User: The target is a DUF5615 domain-containing protein from Lewinellaceae. Where does this 94-residue minibinder sit on it?

Target: MKFLVDTQLPFKLAVALRRMGFEASHTTDYKNGHLLDDEKIREIAIENQQVIITKDADFFNAYILFGAPPKVLYLTFGNISNKALLTYFQDHFEAIYDLFDADSEIIELSRAGYADRTLST

Starting binder: GLSPEEQFAGMQRLYDEFYEEYDRLEAEWRRRKAAQGQPPSEDESFANEDEQGMMYLDEDGNYAYYDPRTGETLTASTAEELLAQLLAALRARL

The two are predicted to dock like this:
């Protein structure tokens, strides 16, 4: 299972996920990746079978309208330091990964922990 | 030149190796501060993360770093060359 960290999130997060043993990339790993819009990021994630990690509501809204793929990890912390962000990922990401592996499509991660937001068929 | 796949892998190696050295230098900085009787608080860091720039591949496939402190962009044709420049600048902060 592969993950794509959105441009607005620190590339240090992608490094941390790789250190934890997960396959993760940042949008800036792609040529001109810092200039990609949300539609192009979604296209890349679909093509490469990546779960998008983002704080941008546009990806949540696209999931509501069009479903998966792509699967989405949606972050709703508001303003948060990189240190605190990494701590939440260290605490919760293995469980979140297991939910995606069990066919969950969208997970919210917040200061309250994680919640499965996958729509019923 | 490098293939798209080689450029992609180069960016990941650049990020991974930069933060490996960053973590080592921060640990050394914390040891030096503690030995001086000035242990840093949990919120302090070796280098201010809010001042960190952006690493990216440009339109020509060169590796680039934008430094918001100076407004300047460093470029190199290989990840190794850019990394060497970034690490030299980082070590100079210690």
């Amino acid at each position: 299972m592969k993950f794509l960290v959105d441009t607005q999130l620190p590339f240090k997060l992608a490094v941390a996920l790789r250190r934890m043993g997960f396959e993760a990339s940042h949008t800036t790993d792609y040529k001109n990746g810092h200039l990609l819009d949300d539609e192009k990021i979604r296209e890349i994630a679909i093509e490469n079978q990546q779960v998008i990690i983002t704080k941008d509501a546009d990806f949540f809204n696209a999931y509501i309208l069009f479903g998966a793929p792509p699967k989405v990890l949606y972050l709703t912390f508001g303003n948060i330091s990189n240190k605190a962000l990494l701590t939440y990922f260290q605490d919760h990401f293995e469980a979140i990964y297991d939910l995606f592996d069990a066919d969950s499509e969208i997970i919210e991660l917040s200061r309250a922990g994680y919640a499965d937001r996958t729509l019923s068929t | 030149g490098l293939s798209p796949e080689e450029q992609f892998a180069g960016m990941q190696r650049l990020y991974d190796e930069f933060y490996e050295e960053y973590d080592r230098l921060e640990a050394e900085w914390r040891r030096r501060k503690a030995a001086q009787g000035q242990p840093p608080s949990e919120d302090e860091s070796f280098a201010n993360e809010d001042e960190q720039g952006m690493m990216y591949l440009d339109e020509d496939g060169n590796y680039a770093y934008y430094d918001p402190r100076t407004g300047e962009t460093l470029t190199a044709s290989t990840a190794e060359e850019l990394l060497a420049q970034l690490l030299a600048a980082l070590r100079a902060r210690l």

Advisor: The site spans the target's helix from F11 to R19, the strand and following stretch from A24 to H34, and a patch around K83. All structures and binding effects here are computed, not measured. Each mutant is compared with the reference, the best binder so far.

User: In the binder, do M to Y at position 11, E to Q at 49 and D to Q at 58 weaken the interaction?

Advisor: Yes, the predicted interaction weakens greatly. Originally, binder M11 rests against target D29 and binder E49 forms a salt bridge with target K12. The mutant has no reliable docked position, so its contacts cannot identify a culprit.

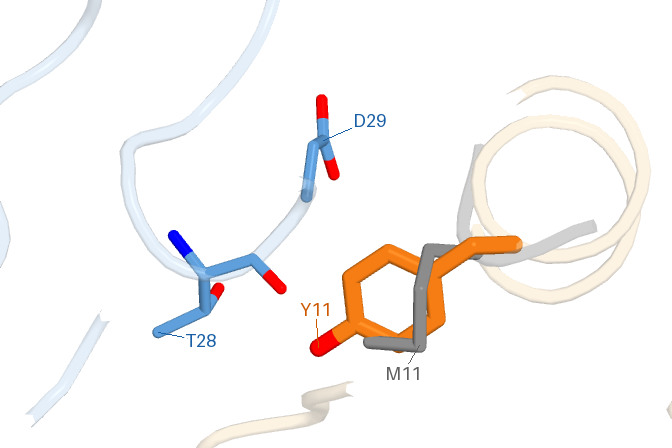
M to Y at position 11 near target T28 and D29, with the old side chain gray, the new one orange and target residues blue. In every panel, a dashed line is a polar contact in that particular model; the description keeps to bonds found in a majority of the models.

User: Would M to Q at position 11, M to L at 55 and G to D at 61 compromise the hold?

Advisor: Yes, likely by a wide margin. Binder Q11 hydrogen-bonds to target T28 and D29, and binder D61 pairs with target K31. But the binder shifts, its residue 55 leaves target F11, and its Q12 loses target R18 and A24. The new polar contacts apparently cannot compensate.

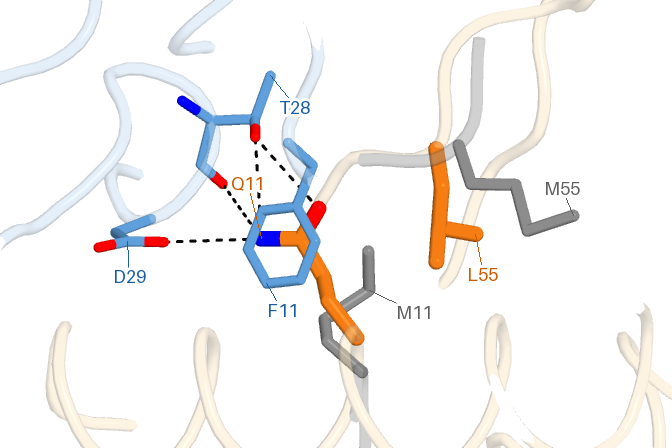
M to Q at position 11 and M to L at 55 near target F11, T28 and D29, with the old binder overlaid on the new pose.

User: Does Q to R at position 12 outperform the reference?

Advisor: No, it is predicted to underperform. Binder Q12 hydrogen-bonds to target D29 and the A24 backbone. Arginine trades those bonds for a salt bridge with target E23 and brings positive charge close to target R18, probably a poor exchange.

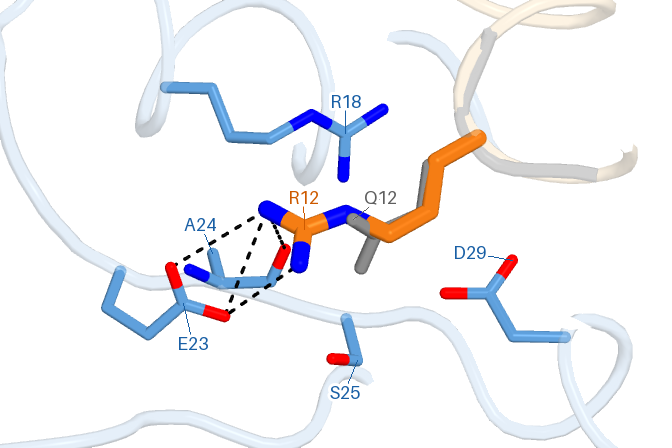
Q to R at position 12 near target R18, E23, A24 and D29.

User: Do M to N at position 11, Y to W at 15 and L to N at 57 weaken binding?

Advisor: Yes, predicted binding weakens. Binder N11 loses target D29, and binder W15 gives up tyrosine's contacts with target F11 and T28. Binder N57 loses leucine's packing against target Y30 and K31 and its backbone bond to N32. Any of these could matter.

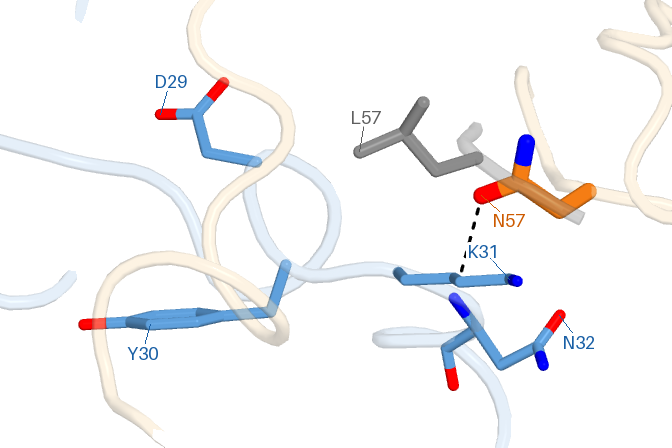
L to N at position 57 near target Y30, K31 and N32.

User: Would Q to E at position 52, M to T at 55 and E to D at 80 loosen the hold?

Advisor: Unlikely; it would probably tighten, and this mutant becomes the reference. The contacts do not explain why: binder residues 52 and 80 make no lasting target contact, and threonine only grazes target F11, which methionine lay against.

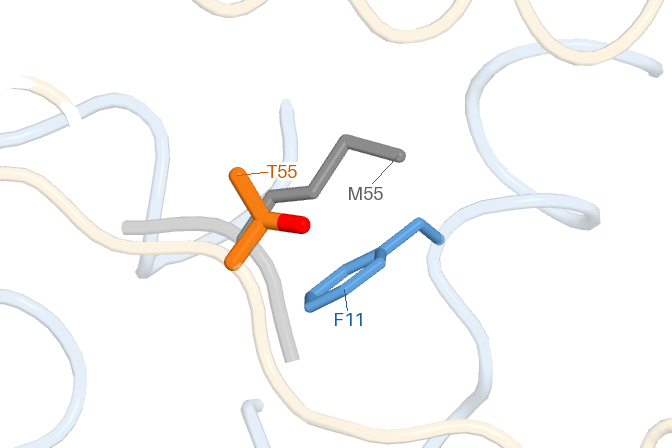
M to T at position 55 near target F11.

User: Does Y to K at position 15 beat that reference?

Advisor: Yes, it is predicted to, and it is carried forward. Like tyrosine, lysine lies against target F11 and hydrogen-bonds to T28, but it adds a salt bridge with target D29. A long hydrocarbon stem with a charged tip plausibly suits this partly greasy, partly polar spot.

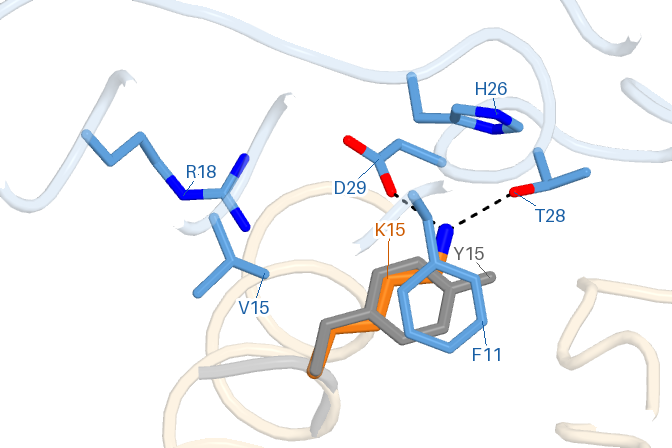
Y to K at position 15 near target F11, T28 and D29.

User: Do G to A at position 10, F to Y at 18 and T to M at 55 weaken the interaction?

Advisor: No, the modelled interaction tightens, giving a new reference. Binder Y18 now reaches target F11, while the restored M55 stays against that ring and adds a backbone hydrogen bond to target T28. Binder E52 also settles against target P10 and F11, bonding to the backbone there. Binder A10 stays off the target. Fuller enclosure of the ring may help, though no single mutation can be credited.

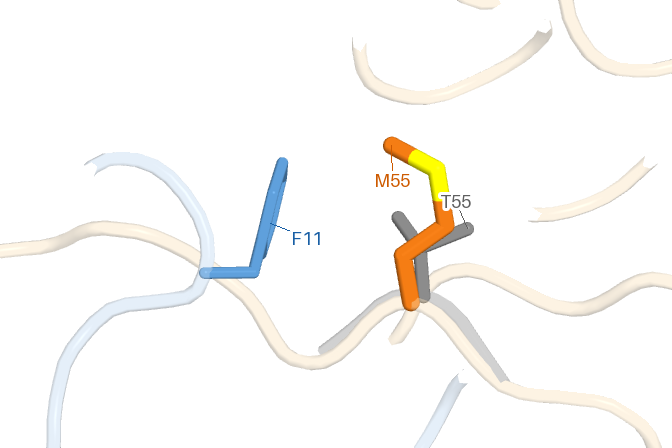
T to M at position 55 near target F11.

User: Would F to M at position 8, E to R at 52 and M to R at 55 compromise the hold?

Advisor: Yes, that is likely. Binder M8 loses phenylalanine's contact with target S25, while binder R55 keeps methionine's contacts. Binder R52 abandons glutamate's hydrogen bonds to the target's F11 and K12 backbone. Exposed backbone NH groups at a helix's start generally favor an acidic partner, which may explain part of the loss.

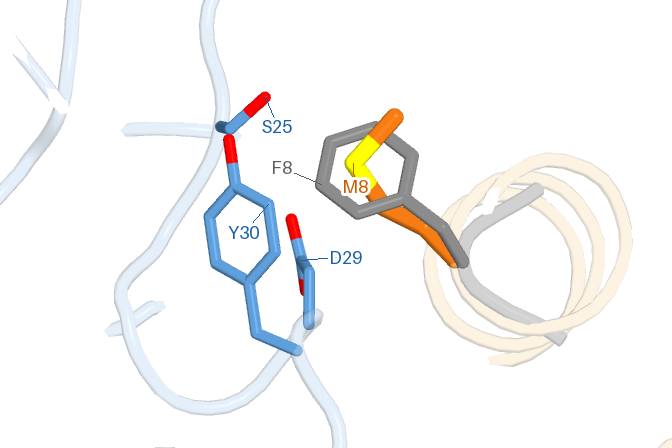
F to M at position 8 near target S25, D29 and Y30.

User: Do K to S at position 15, E to D at 52 and E to W at 59 outperform the reference?

Advisor: No, they are expected to underperform. Binder S15 bonds to target R18 instead of T28 and D29, and binder W59 loses a backbone bond to target N32. Binder D52 keeps its charge yet loses its contacts, suggesting that reach matters too.

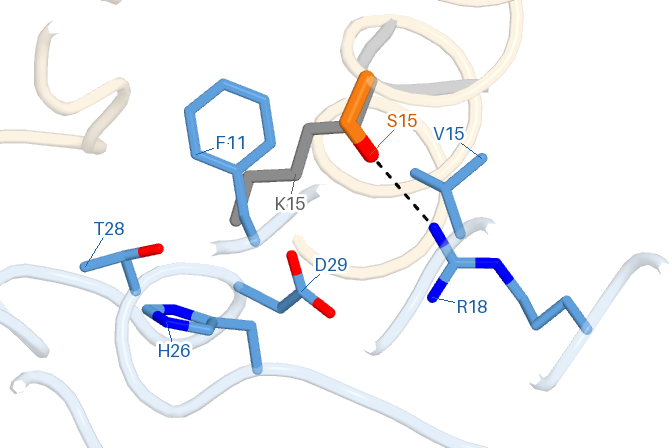
K to S at position 15 near target F11, R18, T28 and D29.

User: Does M to F at position 11 weaken binding?

Advisor: Yes, in the prediction it does. The ring touches target T28 as well as D29, but binder E52 loses target P10 and its backbone bonds. Rigid bulk here may disturb the fit elsewhere.

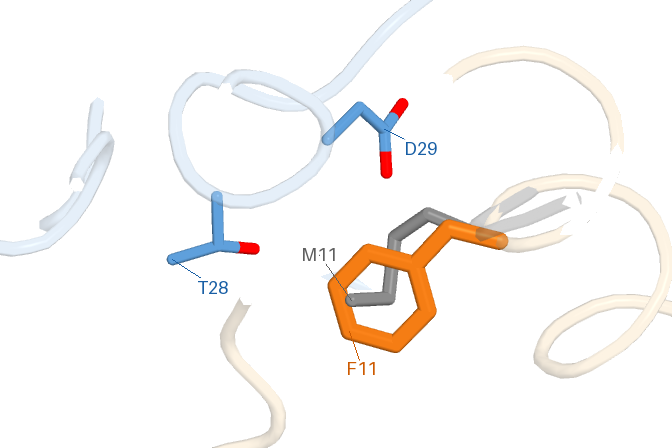
M to F at position 11 near target T28 and D29.

User: Would F to Y at position 8, Q to R at 12 and Y to F at 19 compromise the hold?

Advisor: Yes, probably. Binder Y8 moves from target S25 and D29 toward K31, and binder R12 again lacks glutamine's hydrogen bonds. Binder F19 still covers target F11, K12 and V15 but loses a hydrogen bond with target R19. Arginine was already unfavorable alone, so the other mutations' effects are unclear.

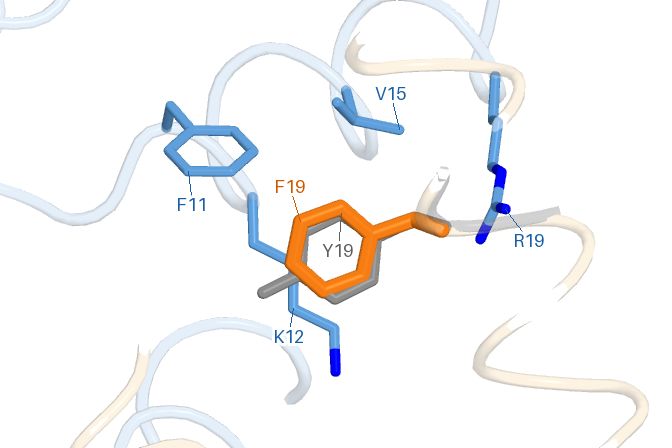
Y to F at position 19 near target F11, K12, V15 and R19.

User: Does D to Q at position 43 outperform the reference?

Advisor: No, they are predicted to perform alike, so the reference stands. Either side chain only brushes target K83, so the charge seems to matter little.

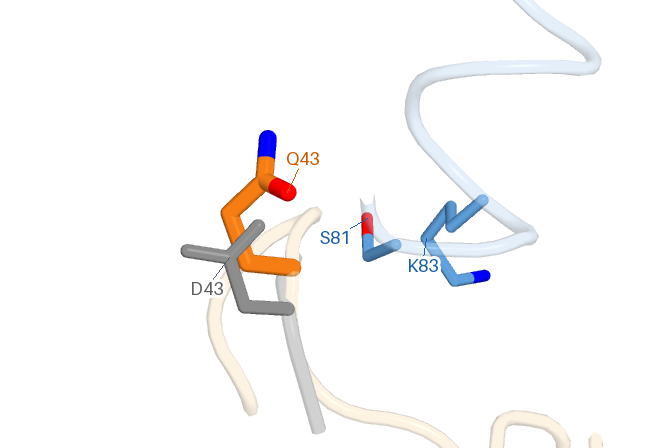
D to Q at position 43 near target S81 and K83.

User: Do Q to S at position 12, K to E at 15 and D to E at 43 weaken the interaction?

Advisor: No, the predicted interaction is essentially unaffected, and the reference stays. Binder S12 keeps a hydrogen bond to target D29, and residue 43 remains peripheral. Binder E15 still lies against target F11 and now pairs with R18, perhaps offsetting its repulsion from D29. With serine at 12, then, position 15 need not be positive.

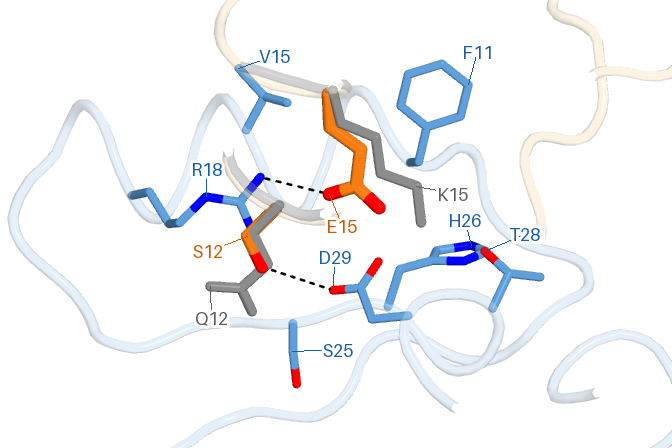
K to E at position 15 and Q to S at 12 near target F11, R18 and D29.

User: Would K to T at position 15, E to Q at 52 and M to P at 55 loosen the hold?

Advisor: Yes, they likely would. Binder P55 preserves methionine's contacts, but T15 exchanges target T28 and D29 for a hydrogen bond to R18. Binder Q52, glutamate's size but neutral, disengages, hinting that charge matters there.

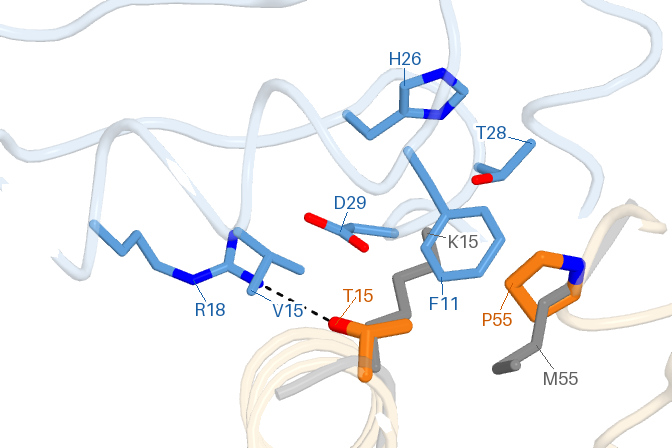
K to T at position 15 and M to P at 55 near target F11, R18, T28 and D29.

User: Does G to L at position 61 beat the reference?

Advisor: No, computed binding is similar, and glycine stays. Leucine leans on target K31, which glycine hardly reaches, but binder E59 loses its backbone bond to that residue. The two effects may cancel.

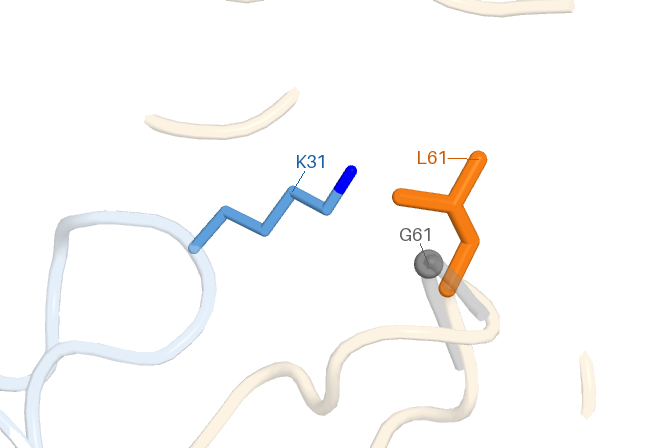
G to L at position 61 near target K31.

User: Do K to H at position 15, E to M at 52 and Y to L at 56 weaken binding?

Advisor: Yes, predicted binding weakens. Binder H15 hydrogen-bonds to target D29 without lysine's salt bridge, and binder M52 cannot replace glutamate's backbone bonds. Binder L56 keeps target H34 but loses T28. These losses cannot be ranked individually.

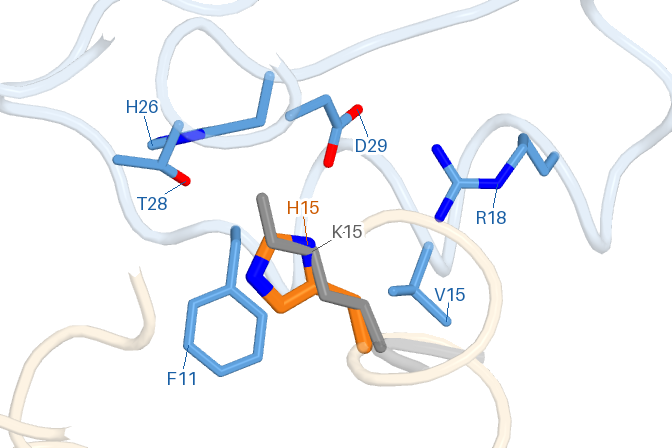
K to H at position 15 near target F11, T28 and D29.

User: Which design is best overall?

Advisor: The one carrying G to A at position 10, Y to K at 15, F to Y at 18, Q to E at 52 and E to D at 80. It is predicted to bind far better than the start, with a confidently modelled interface.

Its sequence: GLSPEEQFAAMQRLKDEYYEEYDRLEAEWRRRKAAQGQPPSEDESFANEDEEGMMYLDEDGNYAYYDPRTGETLTASTADELLAQLLAALRARL

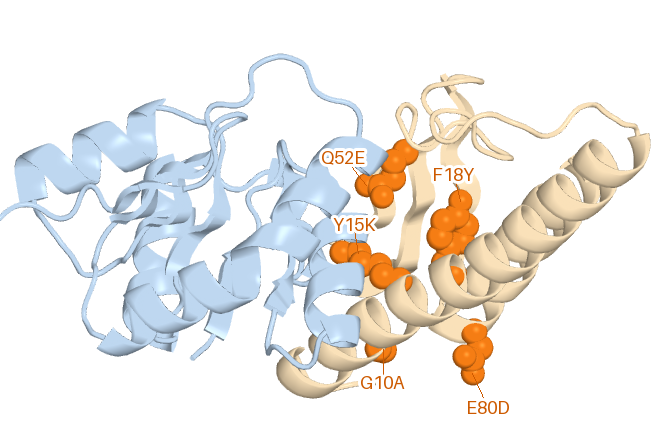
The whole final complex, with the target pale blue, the binder pale orange and side chains that differ from the start as orange spheres.

User: What does this target want from a binder?

Advisor: The predictions favor surrounding target F11 with aromatic or long side chains: binder Y18, Y19, M55 and the stem of K15. Lysine at 15, which also reaches target T28 and D29, is the only mutation that improves predicted binding when tested alone. Around target D29, they favor binder F8, a flexible M11 and a neutral hydrogen-bonding residue at 12.

Acidic binder residues line the target's basic helix: D16 meets R18, D23 meets R19, E49 meets K12, and E52 bonds to the backbone. Binder residues 54 to 59 follow target T28 to H34, with L57 pairing backbone to backbone with N32.

The predictions argue against arginine at binder position 12 and phenylalanine at 11. Replacing E52, or putting a short side chain at 15, also looks risky, though those mutations always come with others. Positions 43 and 61 appear tolerant.